Biochemist: The target is a bacterial YqgE/AlgH family protein. Its sequence is: MDYQKEYQGSLKGQFLIAMPGLADPNFHQTVSYICEHTPQGAMGLIINRVHPDLTMGAVFKELNLESIPERDSLHIHLGGPVHTEQIFILHGPPFDWEACHQVTSSLALSNSKDVLEAIAKGGGPSPFIIAIGCGGWGRPP
The starting antibody Fv, heavy chain then light chain, each numbered sequentially, is: VH: QVQLVESGGGLVKPGGSLRLSCVSSGFKVSNYYLSWVRQAPGGGLEWVANINGGESNIYYVDSVKGRFTSSRDNTKNSLFLQLNSLRAEDTGIYYCTRSLGVVMNWGQGTLVTVSS VL: DVVLTQSPLSLPVILGQPASISCRSSQSLQLALELIDLNWFQQRPGQSPRRLIYKMWPDTSGVPERFSGSGSGTDFTLEISRVEAEDVGIYYCMQSVGNERTFGQGTKVEIK

Predicted structure:
Amino acid sequence: MDYQKEYQGSLKGQFLIAMPGLADPNFHQTVSYICEHTPQGAMGLIINRVHPDLTMGAVFKELNLESIPERDSLHIHLGGPVHTEQIFILHGPPFDWEACHQVTSSLALSNSKDVLEAIAKGGGPSPFIIAIGCGGWGRPP
Amino acid sequence: QVQLVESGGGLVKPGGSLRLSCVSSGFKVSNYYLSWVRQAPGGGLEWVANINGGESNIYYVDSVKGRFTSSRDNTKNSLFLQLNSLRAEDTGIYYCTRSLGVVMNWGQGTLVTVSS
Amino acid sequence: DVVLTQSPLSLPVILGQPASISCRSSQSLQLALELIDLNWFQQRPGQSPRRLIYKMWPDTSGVPERFSGSGSGTDFTLEISRVEAEDVGIYYCMQSVGNERTFGQGTKVEIK
Repeated sequence: MDYQKEYQGSLKGQFLIAMPGLADPNFHQTVSYICEHTPQGAMGLIINRVHPDLTMGAVFKELNLESIPERDSLHIHLGGPVHTEQIFILHGPPFDWEACHQVTSSLALSNSKDVLEAIAKGGGPSPFIIAIGCGGWGRPP
Repeated sequence: QVQLVESGGGLVKPGGSLRLSCVSSGFKVSNYYLSWVRQAPGGGLEWVANINGGESNIYYVDSVKGRFTSSRDNTKNSLFLQLNSLRAEDTGIYYCTRSLGVVMNWGQGTLVTVSS
Repeated sequence: DVVLTQSPLSLPVILGQPASISCRSSQSLQLALELIDLNWFQQRPGQSPRRLIYKMWPDTSGVPERFSGSGSGTDFTLEISRVEAEDVGIYYCMQSVGNERTFGQGTKVEIK
């Protein structure tokens, strides 16, 4: 993955923009938000790809969650090639959800049912985007 | 209702080939994480192949790499597993699955027996 | 490669009493992004497996509340708070770290 590095240390909370010559089909022409960055590697979400067909209404139905029409029509993002069965929610406050990983003072990444249920009913954190899968970038020790 | 129906199993000699099919209904196979899982006689389960959200991202368990190939046909709403160079240890019931988050469904399985 | 070791491999149970099954991983299943990458499956006699616990929370598709998962790191437990006759079968833990998926050996649950 070829990204322009603007900053030493952790990239947590930063955007990575794929360079024009990048040929990896998983990341070609993508913008990724880095949700975790350690010496062992980084994880994040591609934020500029949407699923062409699947909406949250289908997901809420599969999960037997009560939902409102405005939330049923929400687009789902394709967040990357790792954990591609896992739903992630990148969101603002509040941050007290069961599986909430705070990225910055204003944004967190959650992957638990309680957030989805709240969003389905018309509440939940704000703002938010919903993604399936994530990106992973490893560094050798 | 969501259904996955496996077919194509049977008795085959070592070194032979089979093609398994998983015909799906009630969902589009292109929208979900798909897997093949096999169960040996005696009960052990092994995840054989995973087809994740990207069409090019197929993972195989090491014992079948180079011998098994999985594919998806969106127009037939089907998942396929080509089994080549079969060995006795490949004997078992082969299930297809689909999942997204907590949602998971299994087919009924198709029996593959590899015996002389 | 991640190895999961279940204990016990055979579990006689008494109707109405609690029961538990242990799963130990050779590597931590605690992932970044607050994921714990352990699942539990049930296979009743003559049926396909079904998932009971997805990443340490129950599958909402008709899984009874008497099933719960606990644990972290390398040590995990499936608990049945009150055993019923329909709980007979084989239970498997499974990890899904990265692209690998591996199962424990299974625990056969039978009524005494």
Every structure and binding effect we discuss is computed, and no measurement stands behind any of them. The first mutation is heavy-chain Y33L, in CDR-H1. How does it compare with the starting design?

Structural biologist: It is more likely to bind, by the model, so Y33L becomes the current lead. The heavy-chain Y33 rests against the target's T84 and E85; L33 keeps only the E85 contact. The neighbouring heavy-chain N31 also loses its hydrogen bond to the target's D53. On contacts alone this looks like a loss, so they don't explain the gain.

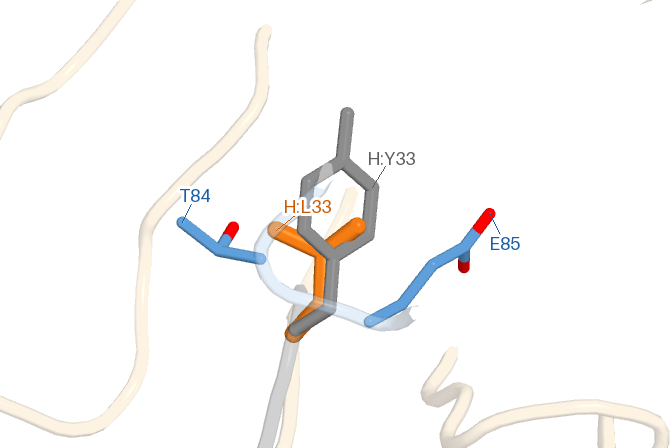
Heavy-chain Y33L in close-up, with the old side chain gray, the new one orange, and the target's T84 and E85 blue. These views use one predicted model apiece and draw its polar contacts as dashes; the description keeps to bonds found in a majority of the models.

Biochemist: Next is light-chain D59Y, in CDR-L2, which swaps a small acid for a large aromatic. What happens to the current lead?

Structural biologist: This mutation is predicted to be deleterious, and the lead stays as it was. D59 has no steady partner on the target, while Y59 lies against the target's L63 and K113. Heavy-chain K28 and N31 also pick up contacts around D53 and H51. Against that, heavy-chain L100 loses its packing on the target's I87, and light-chain W57 loses S112. One inference is that the bulky ring costs its neighbours more than it brings in.

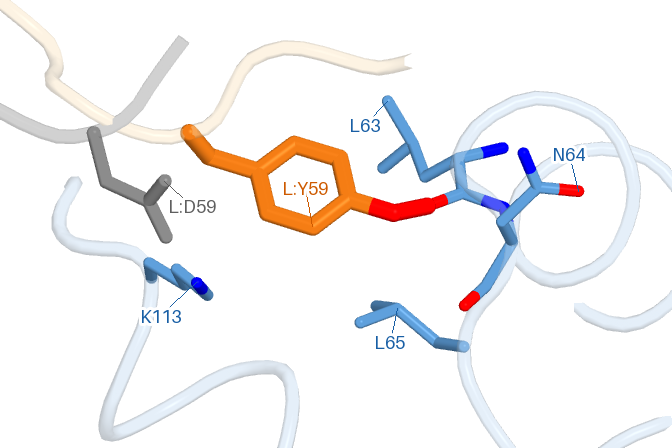
Light-chain D59Y in close-up, with the target's L63, N64, L65 and K113.

Biochemist: Back to heavy-chain position 33, now L33K. The target's E85 is nearby, so does a positive charge help?

Structural biologist: By the model, the lysine version is less likely to bind, and L33 stays. K33 hydrogen-bonds to the target's T84 but gives up the leucine's packing on E85, and no salt bridge to that acid appears. Elsewhere, heavy-chain N31 regains its hydrogen bond to D53, while light-chain L35 loses packing on F88. Leucine is now favoured over both tyrosine and lysine here, which suggests that a compact, greasy side chain suits the spot.

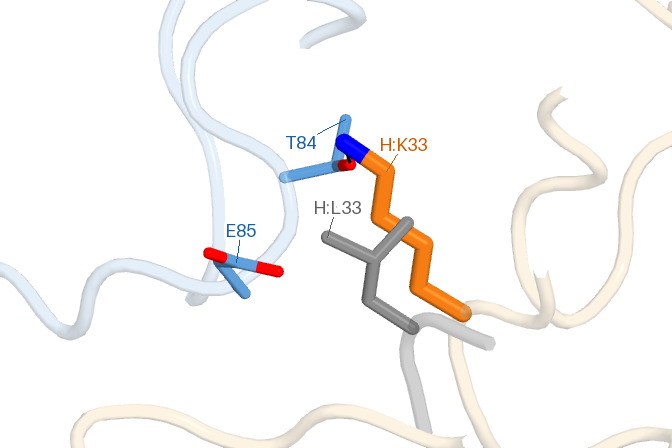
Heavy-chain L33K in close-up, with the target's T84 and E85.

Biochemist: The next round is heavy-chain S30G, also in CDR-H1. What does removing that small side chain do?

Structural biologist: Very little: the prediction is neutral, and the lead is unchanged. S30 only grazes the target's H51, and so does G30. The hydrogen bond from heavy-chain N31 to D53 returns, without a visible benefit. The likely reason is that the serine side chain has almost no role at the interface to lose.

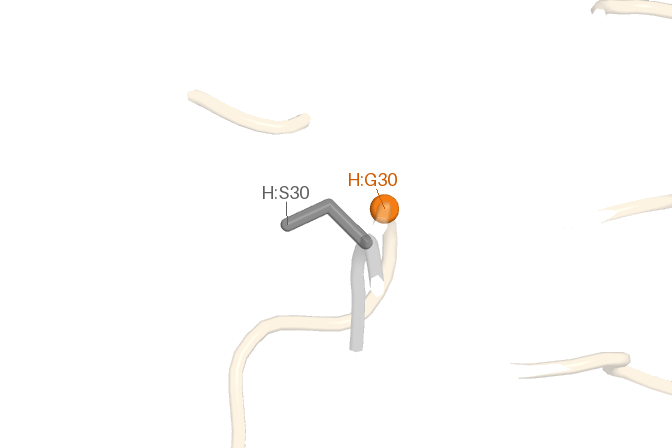
Heavy-chain S30G in close-up, with no target residue near enough to be drawn.

Biochemist: Then heavy-chain V103L, in CDR-H3, adds one carbon to a greasy side chain. Is it an improvement?

Structural biologist: The model sees no real difference, so V103 remains. Valine and leucine both pack on the target's E62 and L63. Heavy-chain K28 and N31 gain contacts with D53 and H51, while light-chain Y54 loses its packing on E85. The two side chains are so alike that they probably do the same job.

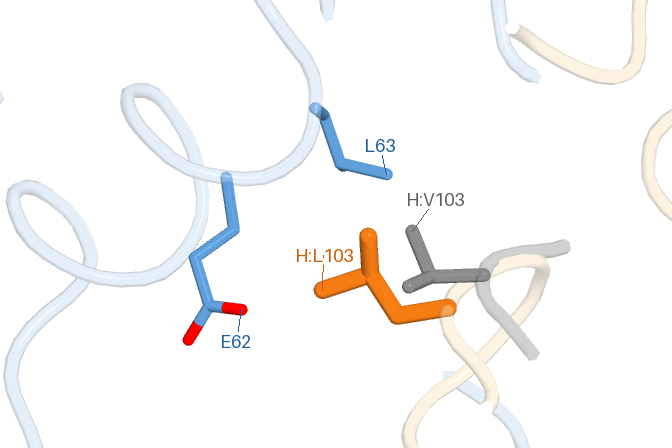
Heavy-chain V103L in close-up, with the target's E62 and L63.

Biochemist: Two mutations come together now: heavy-chain G54Y in CDR-H2 and light-chain L33I in CDR-L1. What does the pair do?

Structural biologist: Together they are predicted to be beneficial, and both enter the current lead. Heavy-chain G54 has no steady contact, whereas Y54 packs on the target's L78 and its side chain hydrogen-bonds to that residue's backbone. Light-chain L33 sits among C35, E36, M43, H101 and L109 of the target. I33 keeps M43, H101 and L109, adds F88, and makes a backbone hydrogen bond to N111. The tyrosine's new contacts are the more obvious change, but nothing here separates the two, so neither can take the credit.

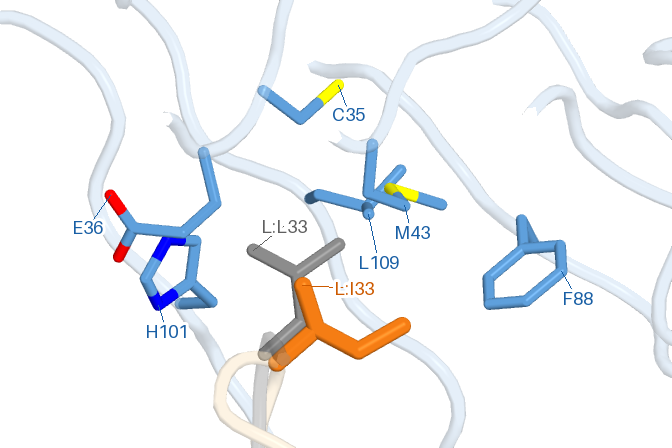
Light-chain L33I in close-up, with the target's C35, E36, M43, F88, H101 and L109.

Biochemist: Heavy-chain V102W puts the largest side chain into CDR-H3. How does that fare?

Structural biologist: V102W makes the design more likely to bind, by the model, and it joins the current lead. V102 hardly reaches the target's L63; W102 packs on L63, S112 and K113. Heavy-chain E55 also forms a salt bridge with the target's R49, and light-chain W57 gains packing on E98. A plausible reading is that the broad aromatic surface covers ground the valine was too small to reach.

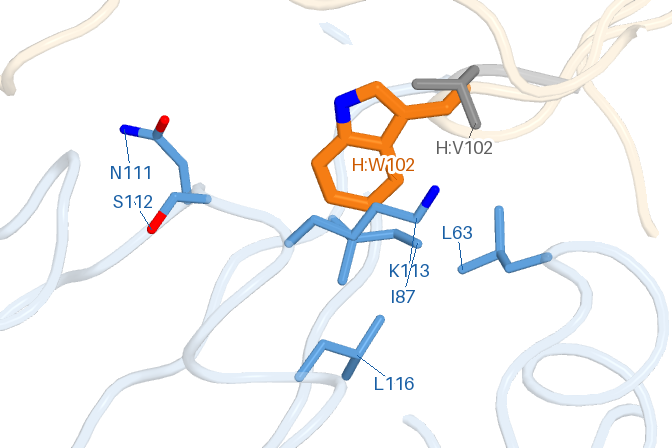
Heavy-chain V102W in close-up, with the target's L63, I87, N111, S112, K113 and L116.

Biochemist: Another pair, both in CDR-H2: heavy-chain N52G/N57D. What is the verdict?

Structural biologist: Neutral, as predicted, so neither is kept. N52 packs on the target's T84, and G52 touches nothing steadily. N57 hydrogen-bonds to N26; D57 turns to T84 instead, packing and hydrogen-bonding there. The light chain's salt bridge to E85 passes from R51 to K55, and heavy-chain S99 loses its hydrogen bond to E85. D57's contact with T84 may make up for the one N52 gives up, though the pair can't prove it.

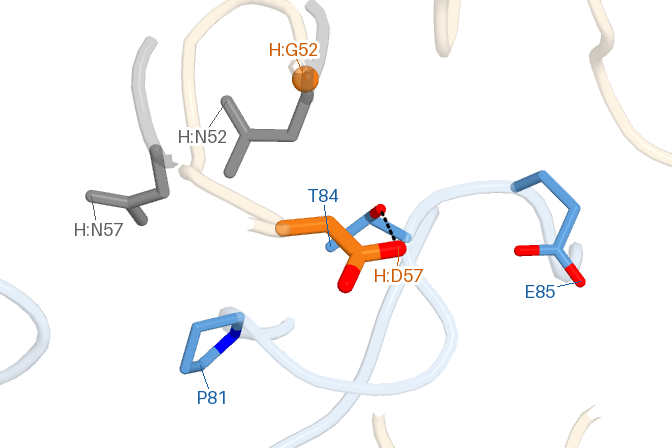
Heavy-chain N52G/N57D in close-up, with the old binder laid onto the new pose and the target's P81, T84 and E85.

Biochemist: So take heavy-chain N57D alone. Does it behave differently?

Structural biologist: No, on its own it also leaves predicted binding about level, and N57 stays. With N52 in place, D57 keeps the hydrogen bond to the target's N26 that N57 makes. Both side chains are short and polar, which probably makes them interchangeable here.

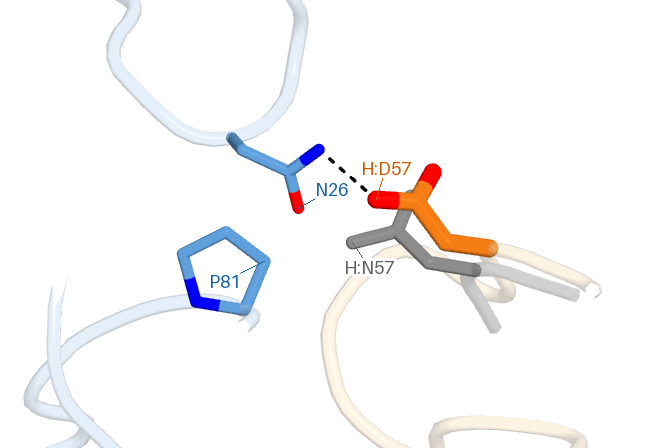
Heavy-chain N57D in close-up, with the target's N26 and P81.

Biochemist: The next pair spans both chains: heavy-chain Y59M in CDR-H2 and light-chain Y54K, a framework position. What does the model say?

Structural biologist: It calls the pair about as likely to bind as the current lead, which is kept. Heavy-chain Y59 only brushes the target's P81, and M59 has no steady contact. Light-chain Y54 packs on E85 and hydrogen-bonds to Q86, while K54 barely meets either and forms no salt bridge with E85. Several neighbouring contacts shift too, including the loss of light-chain I33's packing on F88. The contacts look poorer overall, so they don't account for the level result.

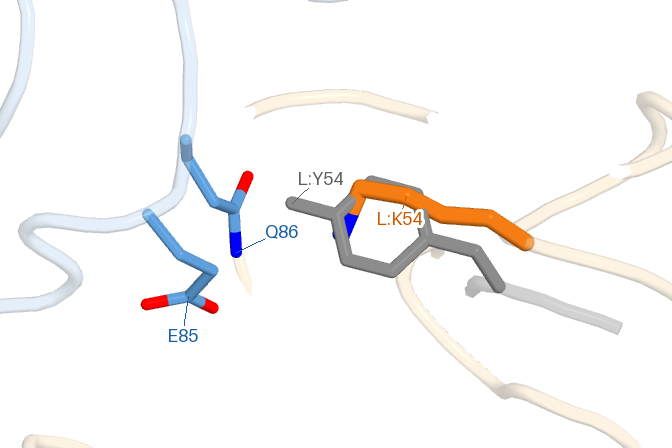
Light-chain Y54K in close-up, with the target's E85 and Q86.

Biochemist: Heavy-chain N31D places an acid in CDR-H1, near the target's D53. Is that costly?

Structural biologist: Not noticeably: the prediction is neutral, and N31 is retained. N31 hydrogen-bonds to H51 and packs on L54. D31 keeps L54, loses the H51 bond, and brings its negative charge close to D53. Heavy-chain K28 loses its salt bridge with D53, and Y32 its hydrogen bond to E62. Light-chain K55 gains a salt bridge with E85, which may offset part of this.

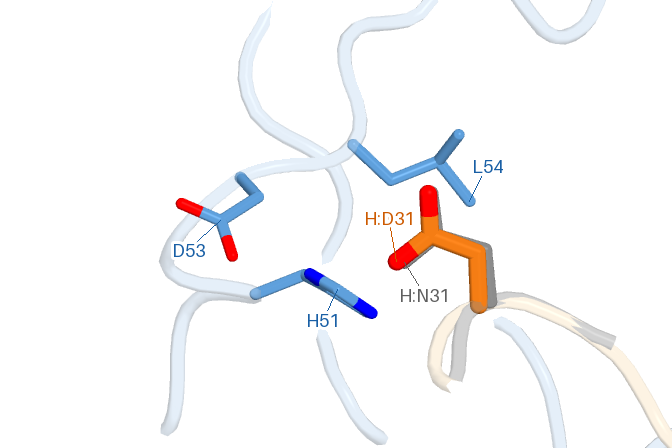
Heavy-chain N31D in close-up, with the target's H51, D53 and L54.

Biochemist: And heavy-chain N31G, which removes that side chain altogether?

Structural biologist: Again there is no clear change in predicted binding, and the lead holds. G31 loses the packing on L54 but still reaches H51, through a backbone hydrogen bond. K28 loses its salt bridge with D53, while S30 gains a hydrogen bond to that same residue. With asparagine, aspartate and glycine all level, the side chain at heavy-chain 31 seems to matter little.

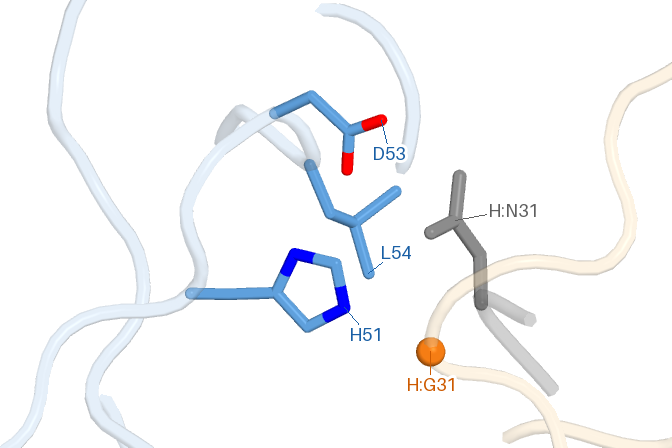
Heavy-chain N31G in close-up, with the target's H51, D53 and L54.

Biochemist: Return to heavy-chain position 57 with N57Q, the same amide on a longer arm. Any effect?

Structural biologist: The model rates it neutral, and N57 stays. Q57 makes the same hydrogen bond to the target's N26. Heavy-chain Y54 loses its packing on L78, and light-chain R51 its salt bridge with E85, yet the overall prediction barely moves. Asparagine, aspartate and glutamine can all hold N26, which may be why they score alike.

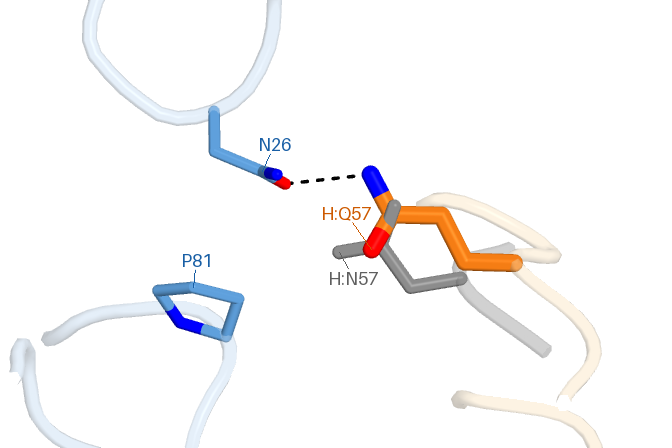
Heavy-chain N57Q in close-up, with the target's N26 and P81.

Biochemist: Now light-chain Y54E, an acid facing the target's E85. Does it hurt?

Structural biologist: It is predicted to be neutral, so Y54 remains. Y54's packing on E85 and hydrogen bond to Q86 give way to a glancing touch on Q86. Heavy-chain S99 and Y32 lose hydrogen bonds to E85 and E62, but W102 gains packing on L65 and a hydrogen bond to the backbone of L63. Those gains in CDR-H3 perhaps balance the losses.

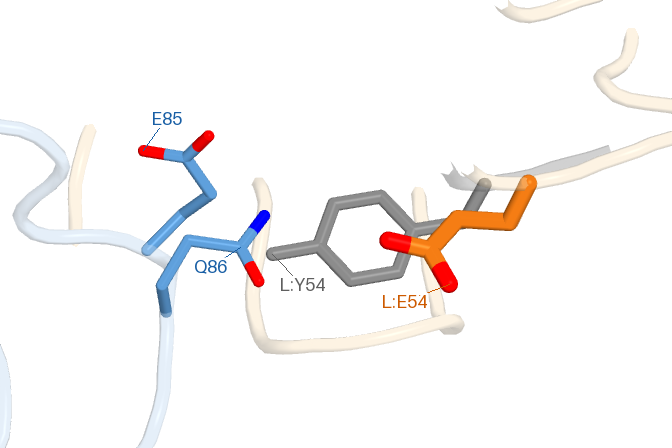
Light-chain Y54E in close-up, with the target's E85 and Q86.

Biochemist: Heavy-chain G101M gives a bare CDR-H3 position a long, flexible, greasy side chain. What follows?

Structural biologist: The mutation is predicted to be beneficial and is carried forward. G101 pairs backbone to backbone with the target's E85. M101 keeps that pairing and adds packing on L63, Q86 and I87. Light-chain K55 gains a salt bridge with E85, while heavy-chain Y32 and S99 lose hydrogen bonds to E62 and E85. The added greasy contact, won without giving up the backbone pairing, is the likeliest reason.

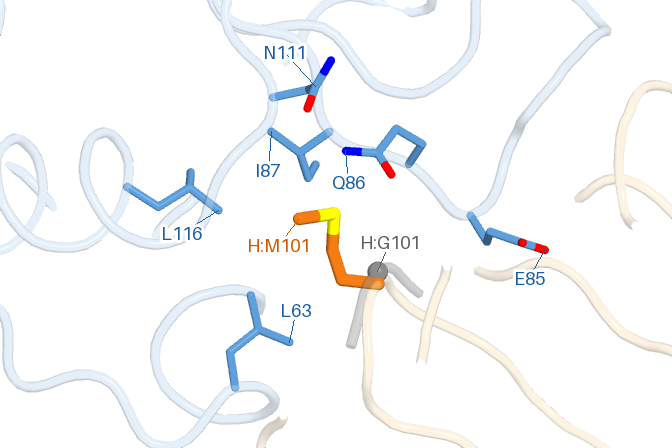
Heavy-chain G101M in close-up, with the target's L63, E85, Q86, I87, N111 and L116.

Biochemist: Which design finishes as the best?

Structural biologist: The last lead does, carrying heavy-chain Y33L/G54Y/G101M/V102W and light-chain L33I. It is predicted to be far more likely to bind than the starting design. Its sequence is: VH: QVQLVESGGGLVKPGGSLRLSCVSSGFKVSNYLLSWVRQAPGGGLEWVANINGYESNIYYVDSVKGRFTSSRDNTKNSLFLQLNSLRAEDTGIYYCTRSLMWVMNWGQGTLVTVSS VL: DVVLTQSPLSLPVILGQPASISCRSSQSLQLAIELIDLNWFQQRPGQSPRRLIYKMWPDTSGVPERFSGSGSGTDFTLEISRVEAEDVGIYYCMQSVGNERTFGQGTKVEIK

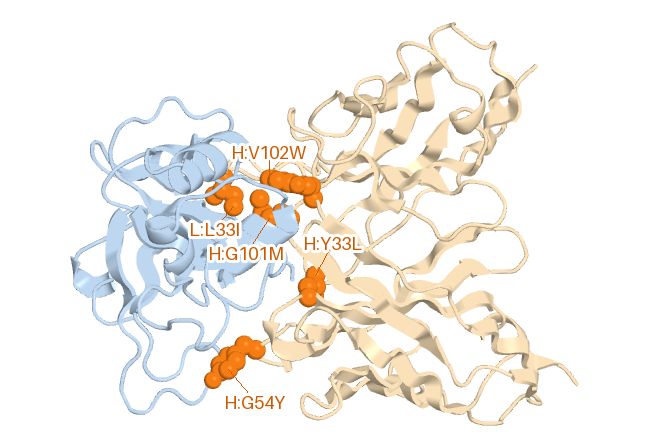
The whole final complex, with the target pale blue, the binder pale orange, and the side chains that differ from the start shown as orange spheres.

Biochemist: What, then, does this target want from a binder?

Structural biologist: The predictions favor a greasy CDR-H3 against the target's L63 and I87: methionine at heavy-chain 101, with its backbone pairing to E85 intact, and tryptophan at 102, reaching K113. At 103, valine and leucine serve equally. Heavy-chain 33 prefers leucine to tyrosine or lysine.

Tyrosine at heavy-chain 54 and isoleucine at light-chain 33 help as a pair; their separate shares are unknown. Heavy-chain 57 accepts short or longer polar side chains that can reach N26, and heavy-chain 31 and light-chain 54 tolerate wide changes.

Charge needs care. In the final model, heavy-chain K28 pairs with D53, R98 with E62, and light-chain K55 and R101 with E85, so basic residues suit those acids. But lysine at heavy-chain 33 or light-chain 54 finds no such partner, so being near an acid is not enough. The other thing to avoid is bulk at light-chain 59, where tyrosine gains contacts of its own and the design still fares worse.